# Mutating a nanobody against a YchJ-like protein

The target was a bacterial YchJ-like middle NTF2-like domain-containing protein.

Target sequence: MNVCPCGGVPAGASYEQCCGPALANDAWPETAEALMRSRYTAFALGAEDHLFRTWHPGTRPADTTVDPDTRWAGLQVDSVAAGGPEDEHGIVEFTAHHVTAGRPGSMHEISEFARRAGRWMYVGPAAC

Starting nanobody, numbered sequentially: QVQLVESGGGLVQAGGSLRLSCAASGSTFNIYAMGWYRQAPGKQRELVAAISVVGTTVYGDFVKGRFTISRGNAKNTVYLQMNSLSVEDTAVYYCAAHKNYGPFETLEYWGQGTQVTVSS

Structure prediction before any mutation:
Amino acid sequence: MNVCPCGGVPAGASYEQCCGPALANDAWPETAEALMRSRYTAFALGAEDHLFRTWHPGTRPADTTVDPDTRWAGLQVDSVAAGGPEDEHGIVEFTAHHVTAGRPGSMHEISEFARRAGRWMYVGPAAC
Amino acid sequence: QVQLVESGGGLVQAGGSLRLSCAASGSTFNIYAMGWYRQAPGKQRELVAAISVVGTTVYGDFVKGRFTISRGNAKNTVYLQMNSLSVEDTAVYYCAAHKNYGPFETLEYWGQGTQVTVSS
């Protein structure tokens, strides 16, 4: 039983206890942070359908496929603003670590999330 | 592709105000998150203010309510109203545009920068 690729909530939780239900489309994440973590895990595991269905359709790029040359190596959630079970908008700041074509790198984003028909969706970067 | 041109910088006394403008040309302006970043000599570039495609604003901690970002989509322009300026605000201010290109690929475009100098 492996720790979730996102690091787990609570910390160290297994994939099955954390992001698994979201990626299996058995439960929609209830907070913006939970959605963001599930999308990170989807990137790490190549779950492209999850990325497509959780991207706000008004901002979704034409291509939602993952880069096969990138291996994801960790996620740090730096801050969260709003995005709770009763909110309509949320901001999640994160840093994600990766190895792409053998080279270590990281990605920092301040990401915007919004509800669409009651479900959290990724909108896009507010800032980087 | 997007081209960004900043204006409105200059010399101002401490306590004063400036309004920066960033005119965008090329691609459709309203699909980009827009932001102002600054860089003083010897320092790393840092976020001043950003405004998302839906109007959500984010400010750097040092702003402390003194600056306001806004966007005028009809004129393809983003603005930074800067009040209560101090010497520590002296820097080159850059306009930037961001949008997702792919799952982890973000397109970014940068202006050439406008100098803001605050004298005591």
């Amino acid at each position: 039983m492996n720790v979730c690729p996102c690091g787990g909530v609570p910390a160290g939780a297994s994939y099955e206890q954390c992001c698994g239900p979201a990626l299996a489309n058995d439960a929609w994440p209830e907070t913006a942070e939970a959605l963001m973590r599930s999308r990170y895990t989807a990137f790490a595991l190549g779950a492209e359908d999850h990325l497509f269905r959780t991207w706000h359709p008004g901002t979704r790029p034409a291509d939602t496929t993952v880069d096969p040359d990138t291996r994801w190596a960790g996620l740090q959630v730096d801050s969260v603003a709003a995005g709770g079970p009763e909110d309509e908008h949320g901001i999640v700041e994160f840093t994600a670590h990766h190895v792409t074509a053998g080279r270590p790198g990281s990605m920092h984003e301040i990401s915007e999330f919004a509800r669409r028909a009651g479900r959290w969706m990724y909108v896009g970067p507010a800032a980087c | 592709q997007v081209q960004l041109v900043e204006s409105g910088g200059g010399l101002v006394q401490a306590g004063g105000s400036l309004r920066l403008s960033c005119a965008a040309s090329g691609s459709t302006f309203n699909i980009y998150a827009m932001g102002w970043y600054r860089q003083a000599p010897g320092k790393q570039r840092e976020l001043v203010a950003a405004i998302s495609v839906v109007g959500t604003t984010v400010y750097g901690d040092f702003v402390k309510g003194r600056f306001t970002i806004s966007r005028g989509n009809a004129k393809n322009t983003v603005y930074l109203q800067m009040n209560s300026l101090s010497v520590e605000d002296t820097a080159v201010y850059y306009c930037a545009a961001h949008k997702n290109y792919g799952p982890f690929e973000t397109l970014e475009y940068w202006g050439q920068g406008t100098q803001v100098t605050v004298s005591s």

All structures and binding effects described here were computed rather than measured.

## His98→Phe, Tyr101→Leu and Thr106→Glu

The variant combining His98→Phe, Tyr101→Leu and Thr106→Glu in the nanobody's CDR3 loop was predicted to bind far less tightly than the starting design. His98 had rested against target Cys128, while Tyr101 and Thr106 only grazed the surface. No reliable binding arrangement emerged. Glu106 may have repelled the target's nearby Glu109, but no single mutation could be blamed.

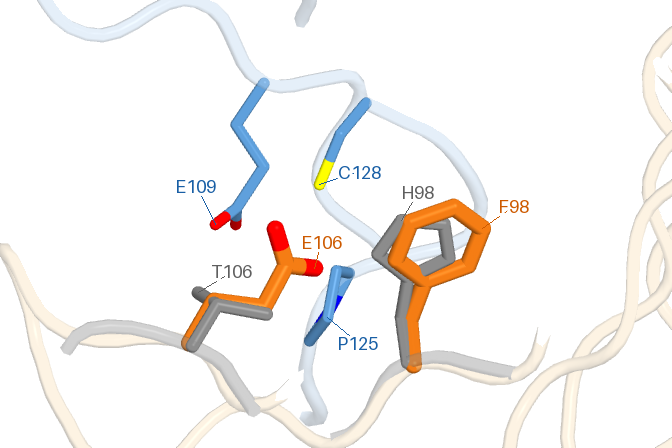
His98→Phe and Thr106→Glu overlaid on the earlier pose near target Glu109, Pro125 and Cys128, with old side chains gray, new ones orange and target residues blue. Throughout, dashed lines are the polar contacts of just the one model drawn; the discussion ignores those that don't recur across predictions.

## Pro103→Ile

The prediction marked Pro103→Ile as strongly affinity-lowering. This CDR3 proline had nestled against target Phe43, Thr64 and Thr65, and with isoleucine the nanobody could not be placed with confidence. Both residues are nonpolar, so proline's compact ring and restricted backbone probably mattered.

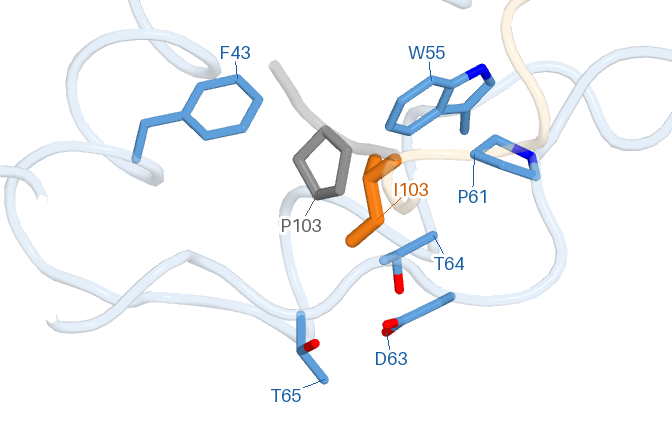
Pro103→Ile overlaid on the earlier pose near target Phe43, Thr64 and Thr65.

## Thr106→Val

As I read the prediction, Thr106→Val was a large loss for binding. Threonine had brushed target Glu109, Pro125 and Cys128, and the variant gave no dependable complex. Valine is similar in size but has a methyl in place of the hydroxyl, suggesting that a polar group was useful here.

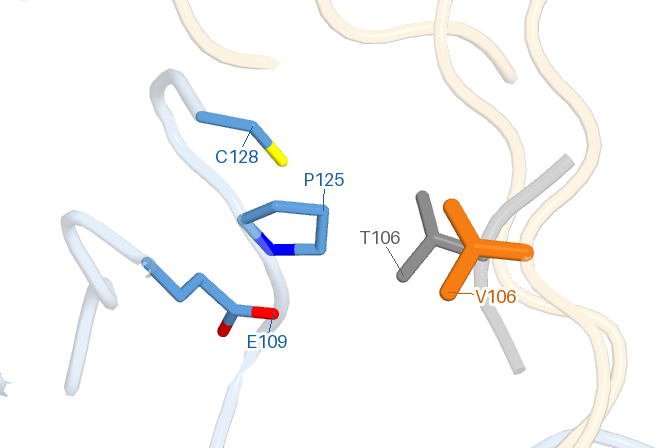
Thr106→Val overlaid on the earlier pose near target Glu109, Pro125 and Cys128.

## Tyr101→Leu

With Tyr101→Leu alone, the modelled complex was tighter than the starting one, making this the best design so far. Leucine, like tyrosine, only skimmed target Pro61 and Asp63. The gains appeared elsewhere: the nanobody's framework Tyr37 met target Cys128, and its Pro103 reached target Leu51. The smaller side chain may have let the nanobody settle closer.

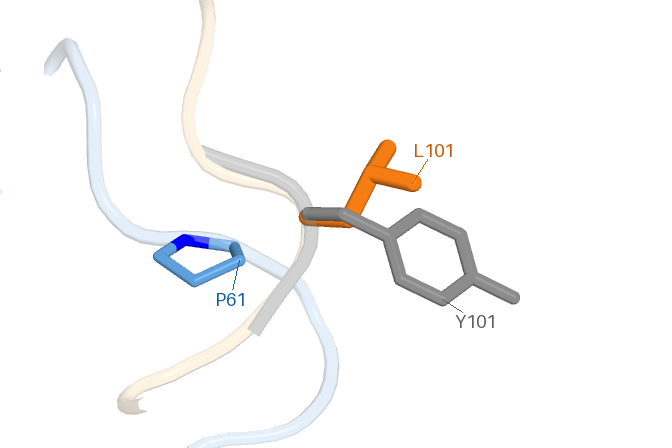
Tyr101→Leu beside target Pro61.

## Val58→Tyr, His98→Ile and Asn100→Trp

Added to the Leu101 design, Val58→Tyr, His98→Ile and Asn100→Trp were computed to lower affinity sharply. Val58 in CDR2 had touched target Ile91, His98 had lain against target Pro125 and Cys128, and Asn100 had contacted target Trp55 and hydrogen-bonded to target Tyr122. Two bulky new rings may have crowded the interface, though the structure was too uncertain to tell.

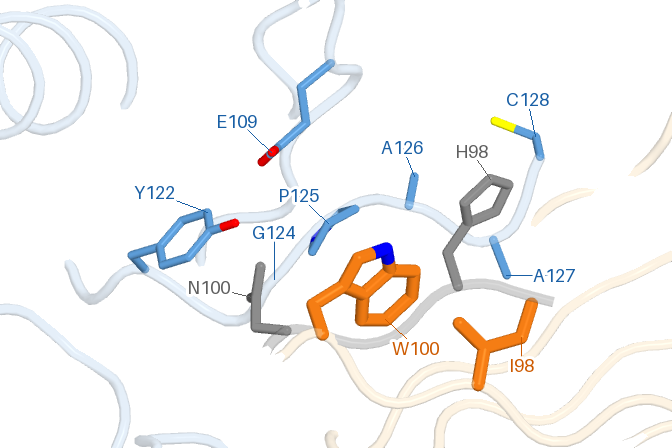
Asn100→Trp and His98→Ile with target Glu109, Tyr122, Pro125 and Cys128.

## Thr56→Ser

To my eye, Thr56→Ser in CDR2 was a major setback for predicted binding. Threonine had both hydrogen-bonded to target Glu112 and pressed against it, whereas the variant found no convincing position. Serine keeps the hydroxyl, so the missing methyl may have supported this patch in the design as it then stood.

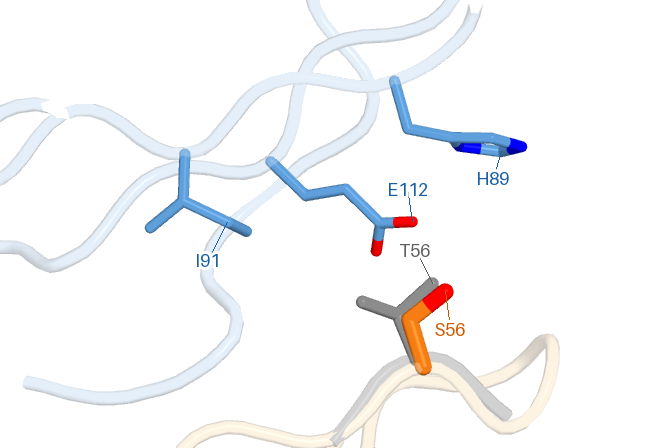
Thr56→Ser overlaid on the earlier pose near target His89, Ile91 and Glu112.

## His98→Arg

The His98→Arg variant was expected to bind less tightly than the best design so far. Arginine kept histidine's contact with target Cys128 but not with Pro125. Nanobody Tyr37 lost its hold on target Cys128, including a hydrogen bond to the backbone, and nanobody Ala33 left target Ala126. New contacts with target His89 and Pro61 apparently did not compensate.

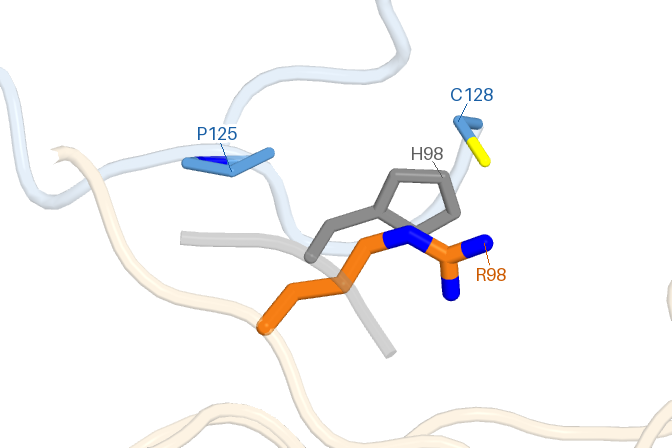
His98→Arg beside target Pro125 and Cys128.

## Asn100→Pro

Asn100→Pro came out of the calculation as affinity-lowering. Proline stayed against target Trp55 and reached Pro125, but gave up asparagine's packing and hydrogen bond with target Tyr122. In this design, the new nonpolar contact seemed not to repay that loss.

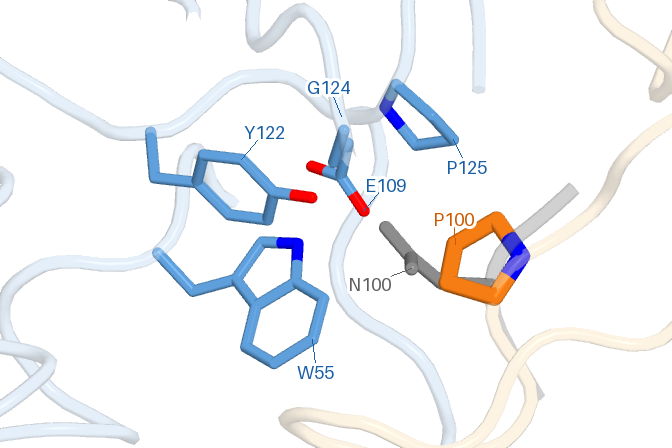
Asn100→Pro among target Trp55, Tyr122 and Pro125.

## Val54→Leu

I count Val54→Leu as a large predicted gain, and it joined Leu101 in the best design so far. This CDR2 valine had hardly reached target Glu112. Leucine lay against both Glu112 and Val123 on the target's strands, although nanobody Thr56 stopped packing against Glu112. The extra carbon plausibly let it cover surface that valine was too short to bury.

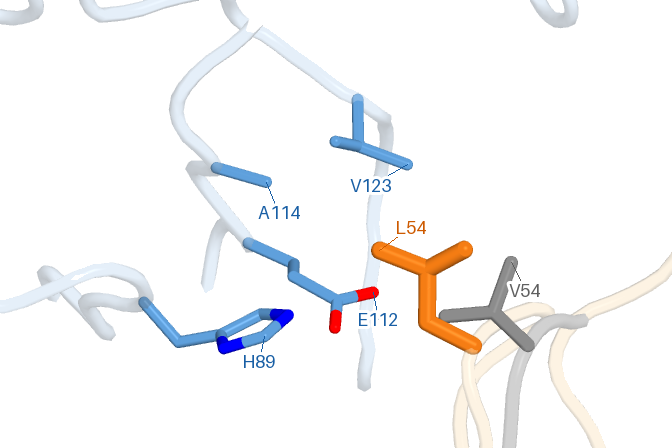
Val54→Leu with target His89, Glu112, Ala114 and Val123.

## His98→Arg alongside Leu54

With Leu54 in place, His98→Arg gave a complex predicted to be much weaker than that of the best design so far. Arginine still touched target Cys128, but nanobody Tyr37 again lost its hydrogen bond there. The nanobody's Ala50 and Ser52 also parted from target Ala127 and Ala126, respectively. The long side chain seemed to unsettle the target's C-terminal tail.

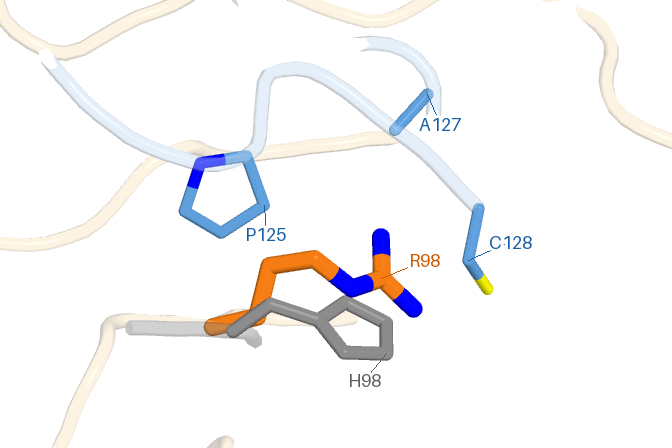
His98→Arg beside target Pro125, Ala127 and Cys128.

## Val58→Ser

The prediction classed Val58→Ser as strongly affinity-lowering. Valine had leaned on target Ile110, while serine made no lasting contact, and nanobody Ala50 and Ser52 slipped off the target's tail. A small polar side chain was probably a poor partner for this hydrophobic spot.

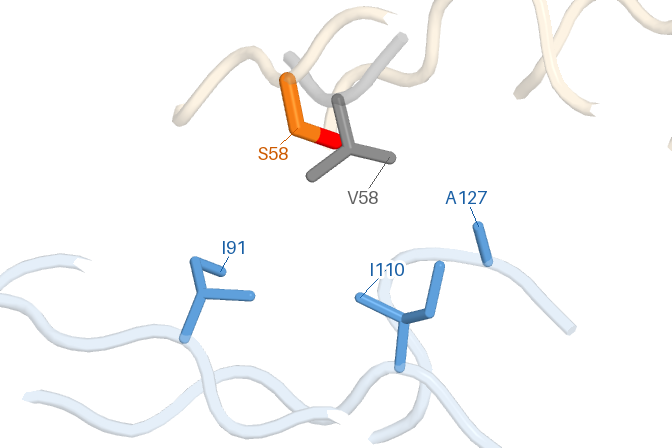
Val58→Ser with target Ile91, Ile110 and Ala127.

## His98→Arg, Glu105→Arg and Thr106→Ser

In my reading, His98→Arg, Glu105→Arg and Thr106→Ser together were a heavy loss for computed binding. Arg98 formed a salt bridge with target Glu109, and Arg105 formed one with target Asp63, where glutamate had had no steady partner. However, Ser106 lost touch with the target, nanobody Ala33 left target Ala126, and nanobody Asn100 no longer packed against target Tyr122. Salt bridges must repay the cost of pulling charges out of water, and these perhaps added too little to offset the poorer fit.

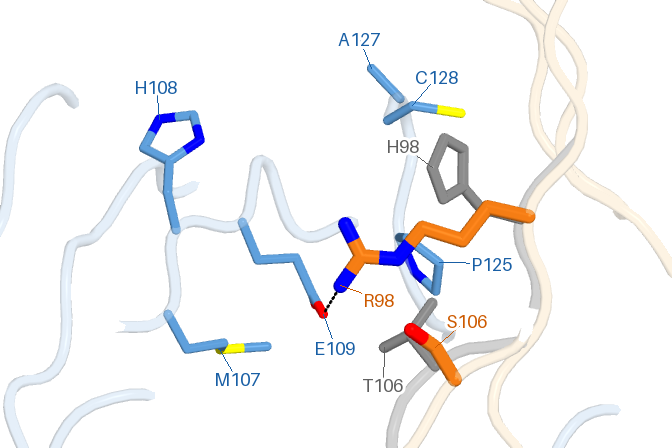
His98→Arg and Thr106→Ser near target Glu109, Pro125 and Cys128.

## Asn100→Trp

The variant with only Asn100→Trp added was modelled as binding far less tightly than the best design so far. Asparagine had fitted against target Trp55 and Tyr122, hydrogen-bonding to the latter. Tryptophan yielded no trustworthy arrangement, most likely because its double ring needed too much room.

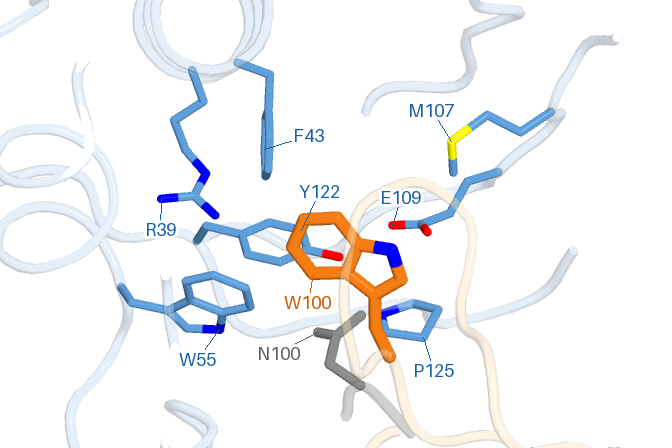
Asn100→Trp with target Phe43, Trp55, Tyr122 and Pro125.

## Ser52→Gly

Ser52→Gly was computed to be roughly affinity-preserving and was not carried forward. Serine had hydrogen-bonded to target Glu112 and rested on Ala126, both of which glycine merely brushed. The nanobody shifted and shed contacts with the target's tail, while its Val53 gained a backbone hydrogen bond to target Glu112 and a contact with Val123. The changes appeared to cancel.

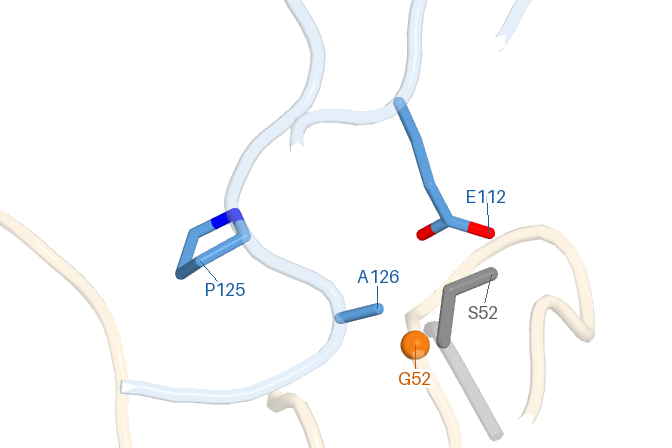
Ser52→Gly near target Glu112, Pro125 and Ala126.

## Ala50→Val

The way I see it, Ala50→Val in CDR2 was a large predicted loss. Alanine had sat against target Ala127. Valine met target Ala126 instead, nanobody Ala33 and Ser52 lost their contacts with that residue, and nanobody Tyr37 lost its hydrogen bond to target Cys128. Even modest extra bulk seemed to dislodge the tail.

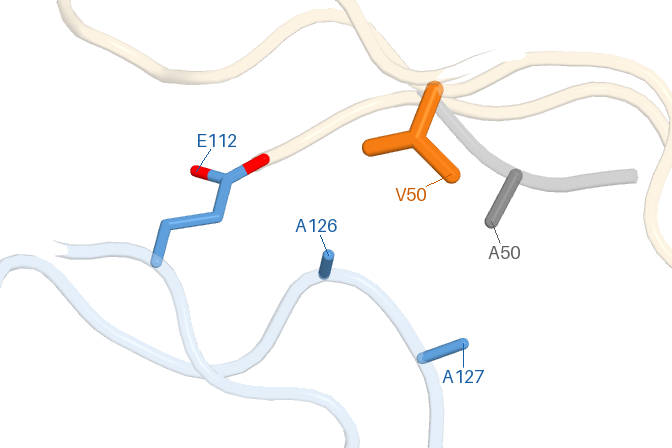
Ala50→Val beside target Glu112, Ala126 and Ala127.

## Thr56→Ser, Asn100→Pro and Glu105→Arg

The variant combining Thr56→Ser, Asn100→Pro and Glu105→Arg was predicted to bind more tightly than the best design so far, and replaced it. Ser56 kept the hydrogen bond to target Glu112. Pro100 traded target Tyr122 for Pro61 and Pro125 while retaining Trp55, and Arg105 just grazed target Asp63. Nanobody Thr106 also settled against target Pro125 and Cys128.

Ser56 and Pro100 had each hurt predicted binding alone, but that was before Leu54 arrived, and Arg105 was never tried alone. Either Leu54 or the combination may have changed their effect, so none could take individual credit.

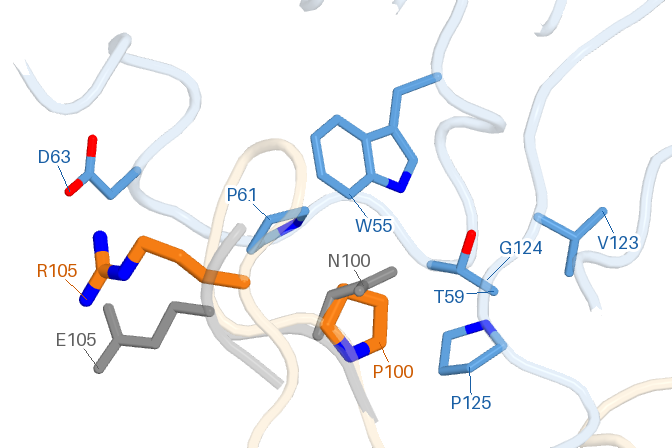
Asn100→Pro and Glu105→Arg with target Trp55, Pro61, Asp63 and Pro125.

## Pro100→Leu

On this new design, Pro100→Leu was predicted to be strongly affinity-lowering. Leucine touched the same target residues as proline (Trp55, Pro61 and Pro125), so its own contacts did not explain the drop. Elsewhere, nanobody Ala33 and Ser52 left target Ala126, and nanobody Leu54 left target Glu112. Proline may have held the loop in a shape that suited those contacts.

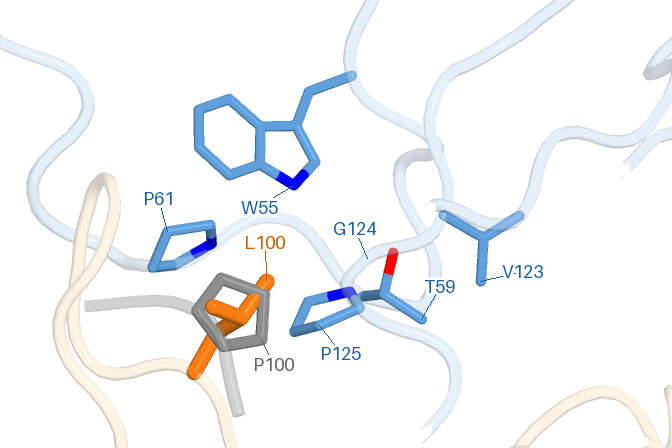
Pro100→Leu among target Trp55, Pro61 and Pro125.

## What this target wants from a binder

The best design overall carried Val54→Leu, Thr56→Ser, Asn100→Pro, Tyr101→Leu and Glu105→Arg. It was predicted to bind far better than the start, with a confidently modelled interface.

Its sequence: QVQLVESGGGLVQAGGSLRLSCAASGSTFNIYAMGWYRQAPGKQRELVAAISVLGSTVYGDFVKGRFTISRGNAKNTVYLQMNSLSVEDTAVYYCAAHKPLGPFRTLEYWGQGTQVTVSS

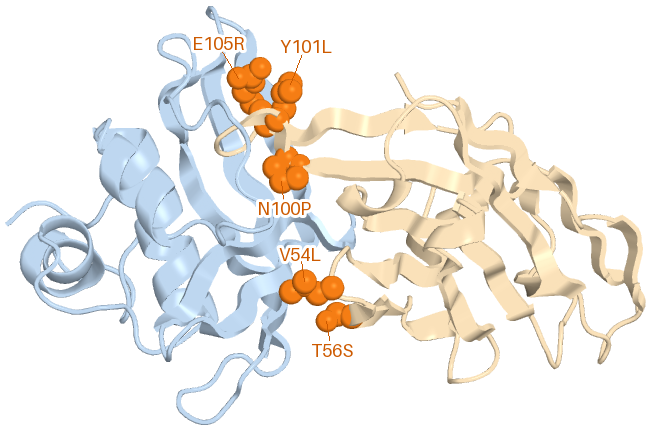
The whole final complex, with the target pale blue, the nanobody pale orange and the mutated side chains as orange spheres.

The predictions favored a CDR3 that fitted nonpolar rings against the target's aromatic residues. Nanobody Pro103 covered target Phe43, Leu51 and Trp55, while nanobody Phe104, never mutated, lay among target Tyr40, Phe43, Trp72, Phe94 and Met107. Position 100 suited a compact residue, proline in the final combination, and position 101 did better with leucine than tyrosine. Position 106 favored threonine, which ended up hydrogen-bonded to target Glu109.

Along the target's strands, the predictions favored leucine at nanobody position 54 to reach target Val123, and hydrophobic valine at 58 against target Ile110. Nanobody Ser52 and Ser56 offered hydroxyls to target Glu112, though Ser52 could be exchanged for glycine. The target's tail, from Pro125 to Cys128, was cradled by nanobody Ala33, Tyr37, Leu47, Ala50 and His98.

The changes to avoid, by these predictions, were extra bulk at 50 or 100, serine at 58, arginine at 98, isoleucine at 103 and valine at 106. Weaker variants repeatedly loosened their grip on the target's tail, and new contacts, even salt bridges, did not guarantee tighter predicted binding.